# Substitutions in a nanobody directed at SUS1

The target was the transcription and mRNA export factor SUS1 from the Pichia/Candida clade.

Target sequence: MSEIYTRIENELVSSGKYKELYNMLETELRNSGWYDNFLQTVQNTMEMTPDSELQFTKLVDSLQDKGIQTVPEEVKIKVLQKISEFLKDVIE

Starting nanobody, numbered sequentially: DVQLVESGGGLVQPGGSLRLSCAASGRTRSILITGWFRQAPGKEREFVVAIFGNRPLGDAVSLEGRFTISRDNAKNTVYLQINSLRPEDTAVYYCASRSFFFPLLNPGEEFFNYWGQGTLVTVSS

A model of the two together, with the target as the first chain:
């Protein structure tokens, strides 16, 4: 696993930019309809999963894959642009 | 911003029951999942159970055992009912929540980014 993601997250948290980025991403995902679709995906996954197989670890891993695959490309670009702007400020 | 406050801890006799509360404030509509962890003296913090929407998420021990998680959406509060308390249940109980999903987060403590300060449960021996 690359340490660079951990270092980026730590810098975002320590600078206060993590909260700003989180709020922007959540807003964009809600406005795009992704959040409603994600919740439906979660409900469908849980309904198809027997109680004996419903585990926190398995559910989180499954939601990660499905969530990432359905994020609109324009939201991904906006997030990456914001992260790039933050990294320029930290380096400078 | 989500703030979590646990309550309901205290001293109880073996065989008794407690209901712990986790009250959320702030951006509570963004919460995806709320869970309970506990840390006994000298031990690592361990996962107890979580709730996504109104459906509990835990291992088979949690589902067959003495812990029941539930949610009151009107009060933005998640409950942990602990029955048939034993001395080994003595621990500080923490609630934790996750409001948004980042794809590189592992299950476990790292998944949760908001934590309460904990409530002490002591079961007399």
């Amino acid at each position: 696993m690359s340490e660079i993601y951990t270092r980026i997250e730590n810098e975002l948290v320590s600078s206060g930019k993590y909260k700003e980025l989180y709020n922007m991403l959540e807003t964009e995902l809600r406005n795009s309809g992704w959040y409603d679709n994600f919740l439906q995906t979660v409900q469908n996954t849980m309904e198809m999963t027997p109680d004996s197989e419903l585990q926190f670890t398995k559910l989180v891993d499954s939601l990660q894959d499905k969530g990432i695959q359905t994020v609109p490309e324009e939201v991904k670009i906006k997030v990456l642009q914001k992260i790039s702007e933050f990294l320029k400020d930290v380096i400078e | 911003d989500v703030q979590l406050v646990e309550s309901g801890g205290g001293l109880v006799q073996p065989g008794g029951s407690l209901r712990l509360s986790c009250a959320a404030s702030g951006r509570t509509r963004s919460i995806l999942i709320t869970g309970w962890f506990r840390q006994a003296p000298g031990k690592e913090r361990e996962f107890v159970v979580a709730i996504f929407g109104n459906r509990p998420l835990g291992d088979a021990v949690s589902l067959e055992g003495r812990f029941t998680i539930s949610r009151d959406n009107a009060k933005n509060t998640v409950y942990l009912q602990i029955n048939s308390l034993r001395p080994e249940d003595t621990a500080v109980y923490y609630c934790a929540s996750r409001s948004f999903f980042f794809p590189l987060l592992n299950p476990g403590e790292e998944f949760f980014n908001y934590w309460g300060q904990g409530t002490l449960v002591t079961v007399s021996s």

All structures and binding effects described here were predicted by computation, not measured in a laboratory.

## Step 1: R98M+F100L

In the binder's CDR3, R98 had no stable contact, while F100 lay against target E26, L29 and W34 and hydrogen-bonded through its backbone to Y22. R98M+F100L was predicted to improve binding greatly, and this design became the reference.

The pose shifted: M98 met target F56 and V60, L100 settled against Y35, F38 and L39, and the binder's F101 took over target E26 and L29. Better hydrophobic coverage was a likely cause, though this step could not apportion the credit.

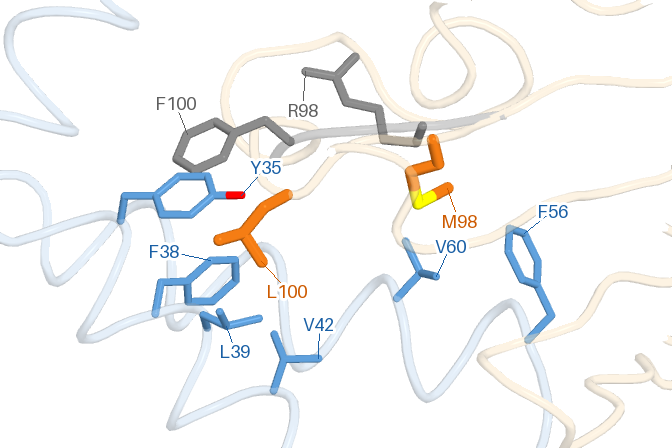
R98M+F100L (old side chains gray, new orange) with target Y35, F38, L39, V42, F56 and V60 (blue), the old binder overlaid on the new pose. These views use one predicted model apiece and draw its polar contacts as dashes; only those that persist from model to model count as bonds in the text.

## Step 2: L104M

CDR3 residue L104 rested on target L25 and L29. With L104M, predicted target engagement fell far below that of the reference, which was retained.

The variant could not be placed reliably on the target, so its contacts offered no explanation. Branched leucine may have fitted better than flexible methionine.

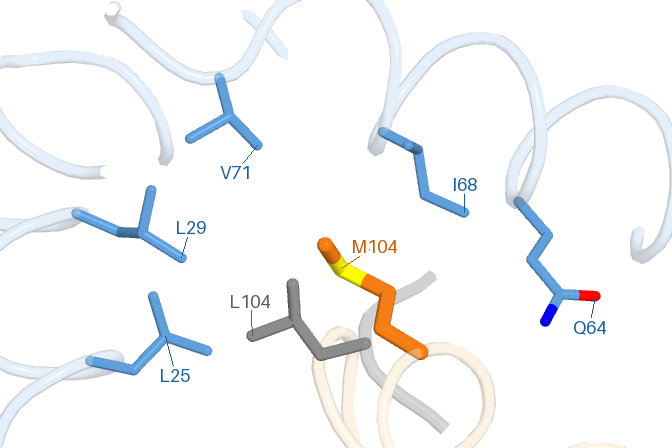
L104M with target L25, L29, Q64, I68 and V71.

## Step 3: S99T

S99, also in CDR3, made no lasting contact. Computed affinity decreased sharply after S99T, and the substitution was dropped.

T99 hydrogen-bonded to target Y22, but the binder's M98 lost target F56 and its F102 lost target F38. The added methyl group may have disturbed the loop's hydrophobic packing.

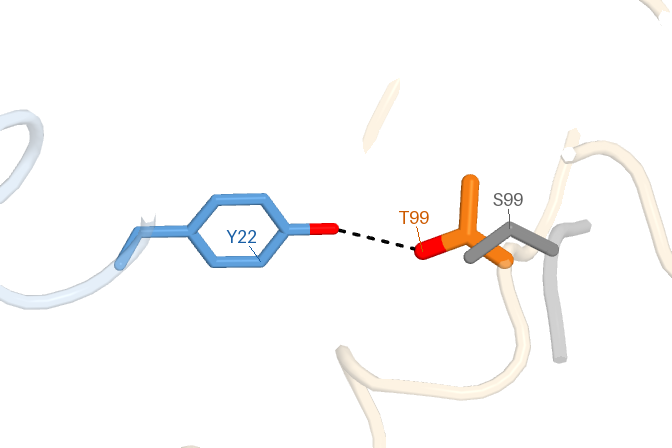
S99T with target Y22.

## Step 4: R29D

R29 in CDR1 had no consistent contact with the target. Introduced into the binder, R29D improved the predicted affinity and was carried forward.

D29 made no stable contact either. Binder P103 gained a backbone hydrogen bond to target Q64, while binder G58 lost one to target F56. The benefit was presumably indirect, and these contacts did not establish its cause.

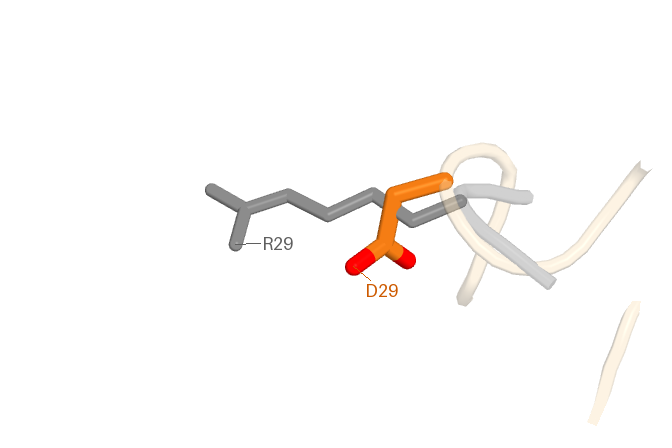
R29D, with no target residue close enough to be drawn.

## Step 5: L100M

The binder's L100 sat against target Y35, F38 and L39. For L100M, the computed verdict on binding was unfavorable, and leucine stayed.

M100 reached the same residues, but binder P103 and L105 lost their backbone hydrogen bonds to target Q64. The longer side chain may have displaced the loop, at a cost that a new salt bridge from binder R27 to target E26 did not repay.

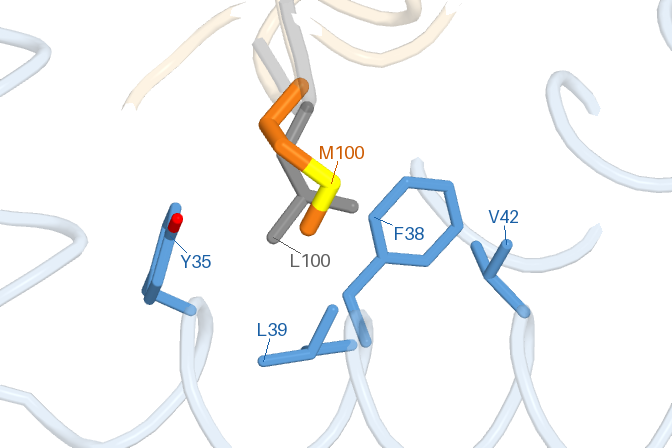
L100M with target Y35, F38, L39 and V42.

## Step 6: F111D

F111, late in CDR3, covered target V60 and Q64. F111D was expected to impair binding severely and was not kept.

D111 found no stable partner, the pose moved, and binder F101 lost target R30, W34 and Y35. A small carboxylate was presumably a poor replacement for a ring covering nonpolar surface.

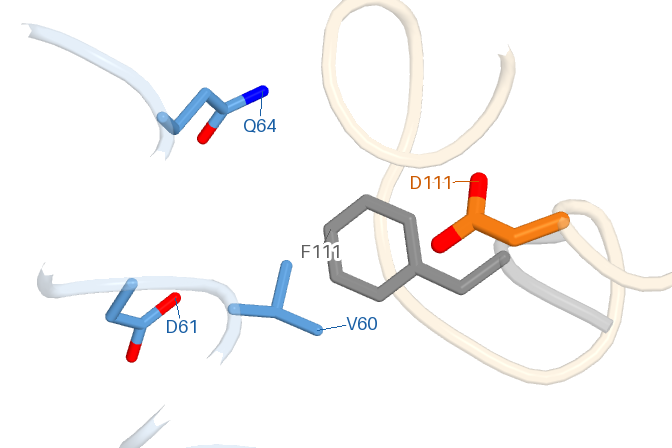
F111D with target V60, D61 and Q64.

## Step 7: G58W

G58 in CDR2 only grazed target L54, Q55 and F56. With G58W, modelled engagement rose above that of the reference, and the variant replaced it.

W58 formed a backbone-to-backbone hydrogen bond with target F56, and binder D59 bonded to the backbone of target T57. Since the indole showed no packing contact, the gain may have come from replacing flexible glycine and steadying the main chain.

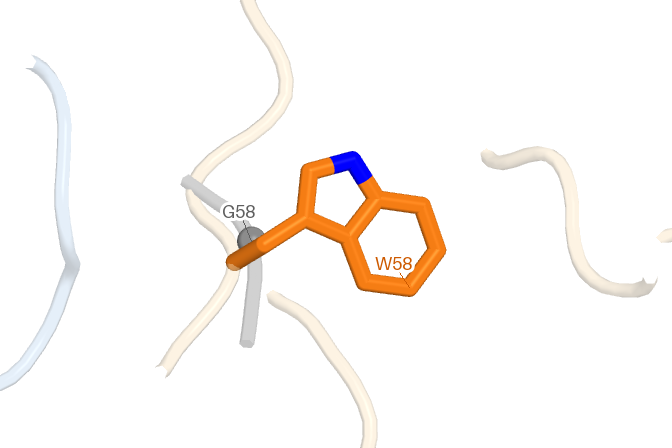
G58W, with no target residue near enough to be shown.

## Step 8: L104Y

The binder's L104 now contacted target Y22, L25 and L29. Predicted affinity decreased steeply following L104Y, leaving the reference unchanged.

Y104 held no stable contact, and the pose shifted, separating binder M98, L100 and F102 from target F56, L39 and F38, respectively. Together with step 2, this suggested a site suited to leucine's particular shape.

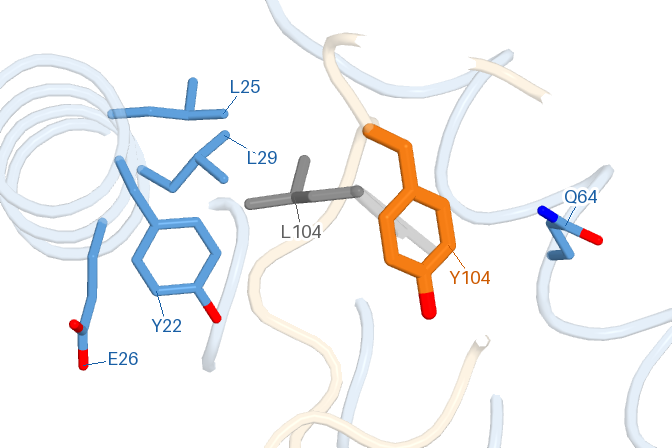
L104Y with target Y22, L25, E26, L29 and Q64.

## Step 9: W58G+P107F

Binder W58 shared a backbone hydrogen bond with target F56, and P107 in CDR3 brushed target D61 and Q64. Introduced together, W58G+P107F badly compromised the computed affinity, and neither was adopted.

G58 merely skimmed target L54, F107 found no partner, and binder D59 lost its bond to the target T57 backbone. Undoing step 7 probably contributed, but the effect of P107F was not isolated.

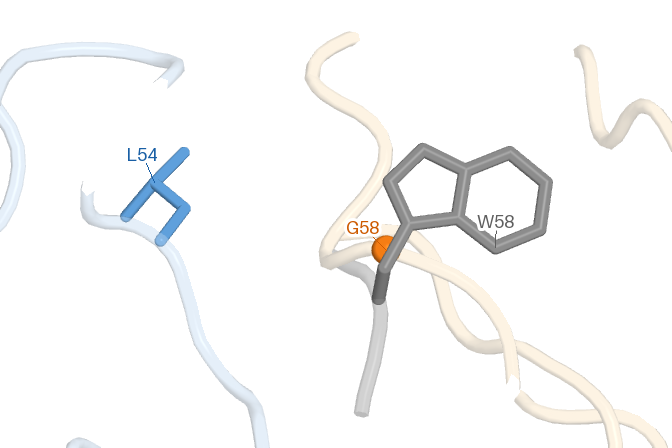
W58G with target L54.

## Step 10: L100F

Binder L100 still lay against target Y35, F38 and L39. The predicted verdict on L100F, a return to the starting residue, was unfavorable, so the reference stood.

F100 kept target Y35 and L39 but lost F38, suggesting that a flat ring fitted less well. This comparison supported a contribution from leucine in step 1, although the background had changed.

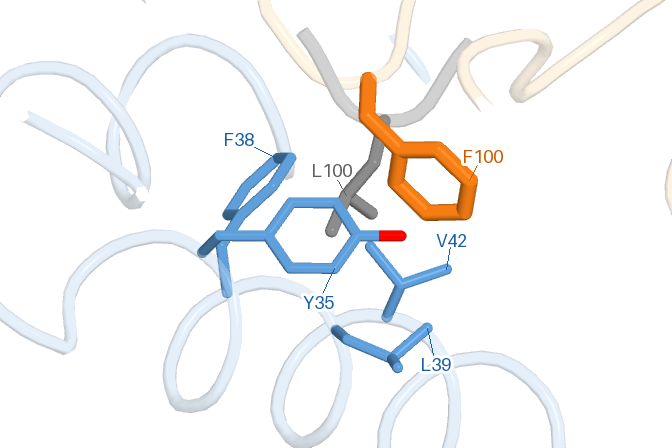
L100F with target Y35, F38, L39 and V42.

## Step 11: F102L

F102 in CDR3 nestled among target F38, V60, L63 and Q64. F102L was predicted to weaken binding greatly and was discarded.

L102 made no stable contact, and neighboring P103 lost target F38 and G67. Leucine apparently lacked the reach or breadth of the ring. New salt bridges from binder D1 and R27 to target K19 and E26, respectively, did not compensate.

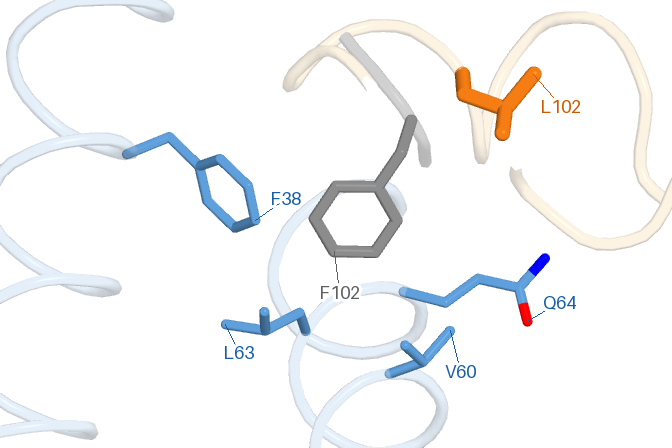
F102L with target F38, V60, L63 and Q64.

## Step 12: F52L+P107L

F52 in CDR2 leaned on target V42 and M46, while binder P107 lay lightly against target D61 and Q64. Under F52L+P107L, predicted engagement was reduced, and the reference was kept.

L52 retained both partners, and L107 touched target E9. A smaller packing surface or the loss of proline's rigidity could have been responsible, but the contacts did not distinguish them.

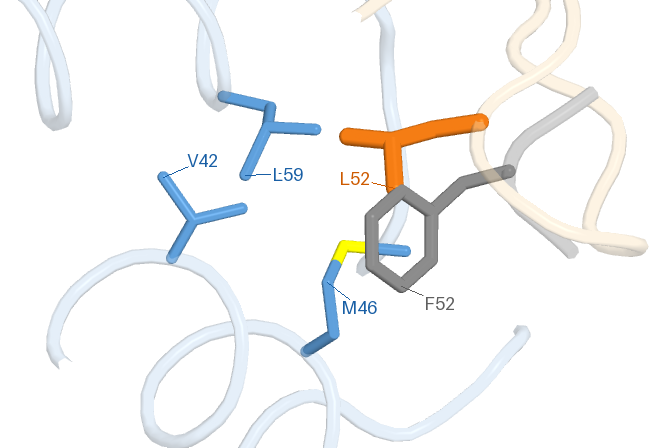
F52L with target V42, M46 and L59.

## Step 13: P103Y

CDR3 residue P103 fitted against target W34, F38, Q64 and G67, with a backbone hydrogen bond to Q64. Modelled affinity decreased greatly after P103Y, which was set aside.

Y103 kept only packing with target Q64. The pose changed, pulling binder M98 off target F56 and binder L100 off target Y35 and L39. Proline probably both shaped the loop and fitted a space too tight for tyrosine.

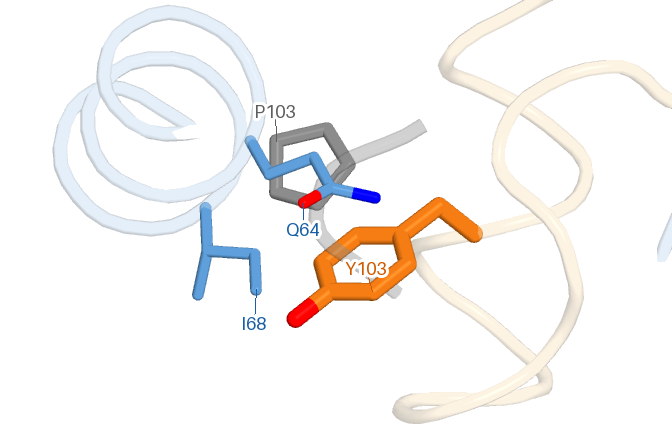
P103Y with target Q64 and I68, the old binder overlaid on the new pose.

## Step 14: R55E+F101I

R55 in CDR2 formed a salt bridge with target D51, hydrogen-bonded to the backbones of M46 and T49, and lay along M46 and L54. Binder F101 spanned target E26, L29, R30, W34 and Y35. In combination, R55E+F101I gave a much poorer predicted affinity and was not retained.

E55 still touched target M46 but lost the polar bonds and placed a negative charge near D51. I101 contacted target Y22, L25, E26 and L29, leaving R30, W34 and Y35. Charge repulsion and lost aromatic packing were both plausible causes, and neither was tested alone.

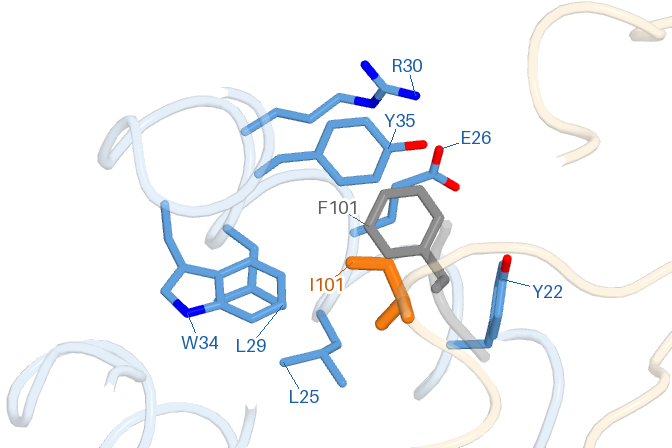
F101I with target Y22, L25, E26, L29, R30, W34 and Y35.

## Step 15: L100S

Binder L100 occupied the patch formed by target Y35, F38 and L39. For L100S, the computed verdict was strongly unfavorable, and leucine remained.

S100 scarcely reached target Y35. The pose shifted, and binder F101 moved onto target F38 and L39, giving up E26. Small, polar serine apparently could not fill the patch, a costlier mismatch than either larger hydrophobic replacement.

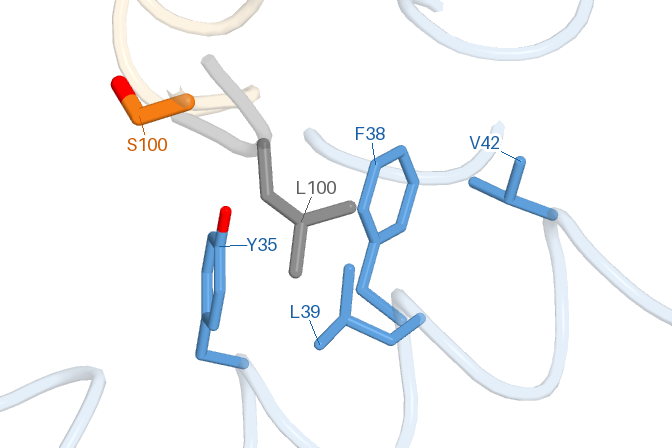
L100S with target Y35, F38, L39 and V42.

## Step 16: F102A

The binder's F102 bridged target F38, V60, L63 and Q64. F102A was predicted to impair binding substantially and was rejected.

A102 had no stable contact, and binder P103 again lost target F38 and G67. As with F102L, the smaller side chain seemed unable to fill the site or support the adjoining loop.

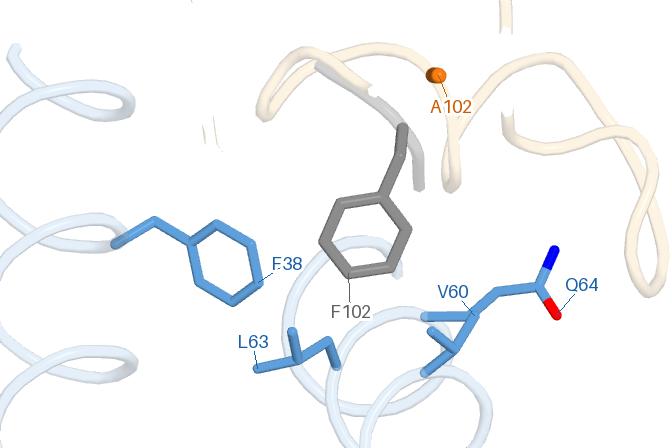
F102A with target F38, V60, L63 and Q64.

## The resulting design

The best design carried R29D+G58W+R98M+F100L. It was predicted to bind far better than the starting nanobody, and its interface was modelled with confidence.

Final sequence: DVQLVESGGGLVQPGGSLRLSCAASGRTDSILITGWFRQAPGKEREFVVAIFGNRPLWDAVSLEGRFTISRDNAKNTVYLQINSLRPEDTAVYYCASMSLFFPLLNPGEEFFNYWGQGTLVTVSS

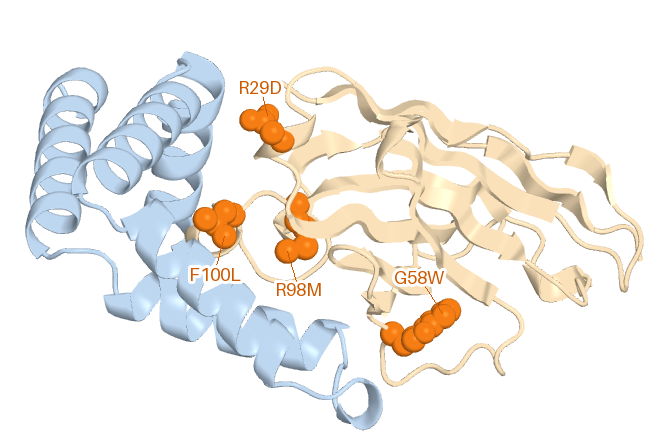
The final complex, with the target pale blue, the binder pale orange and side chains that differ from the start as orange spheres.

## What the predictions favored against SUS1

The predictions favored a closely fitted hydrophobic CDR3 on the target's helices. The binder did best with leucine at 100 against target Y35, F38 and L39, phenylalanine at 102 among F38, V60, L63 and Q64, proline at 103 beside W34 and G67, and leucine at 104 against Y22, L25 and L29. Binder F111 covered target V60 and Q64, and the CDR3 backbone hydrogen-bonded to Q64. Binder M98 and F101 extended the packing, though neither was varied alone.

Target F56 was a second focus, surrounded by binder I33, F47, A50, L57, M98 and F112. Nearby, tryptophan was preferred to glycine at binder position 58, apparently for backbone pairing. Binder F52 covered target V42 and M46, and binder R55 complemented target D51, although their individual importance remained unresolved. Aspartate was preferred to arginine at binder position 29 without a clear direct contact.

The predictions argued against shrinking F102, enlarging P103, putting serine at 100 or aspartate at 111, and even conservative exchanges at 99, 100 and 104. Extra salt bridges, notably from binder R27 to target E26, repeatedly appeared in poorer designs and did not make up for a disturbed hydrophobic fit.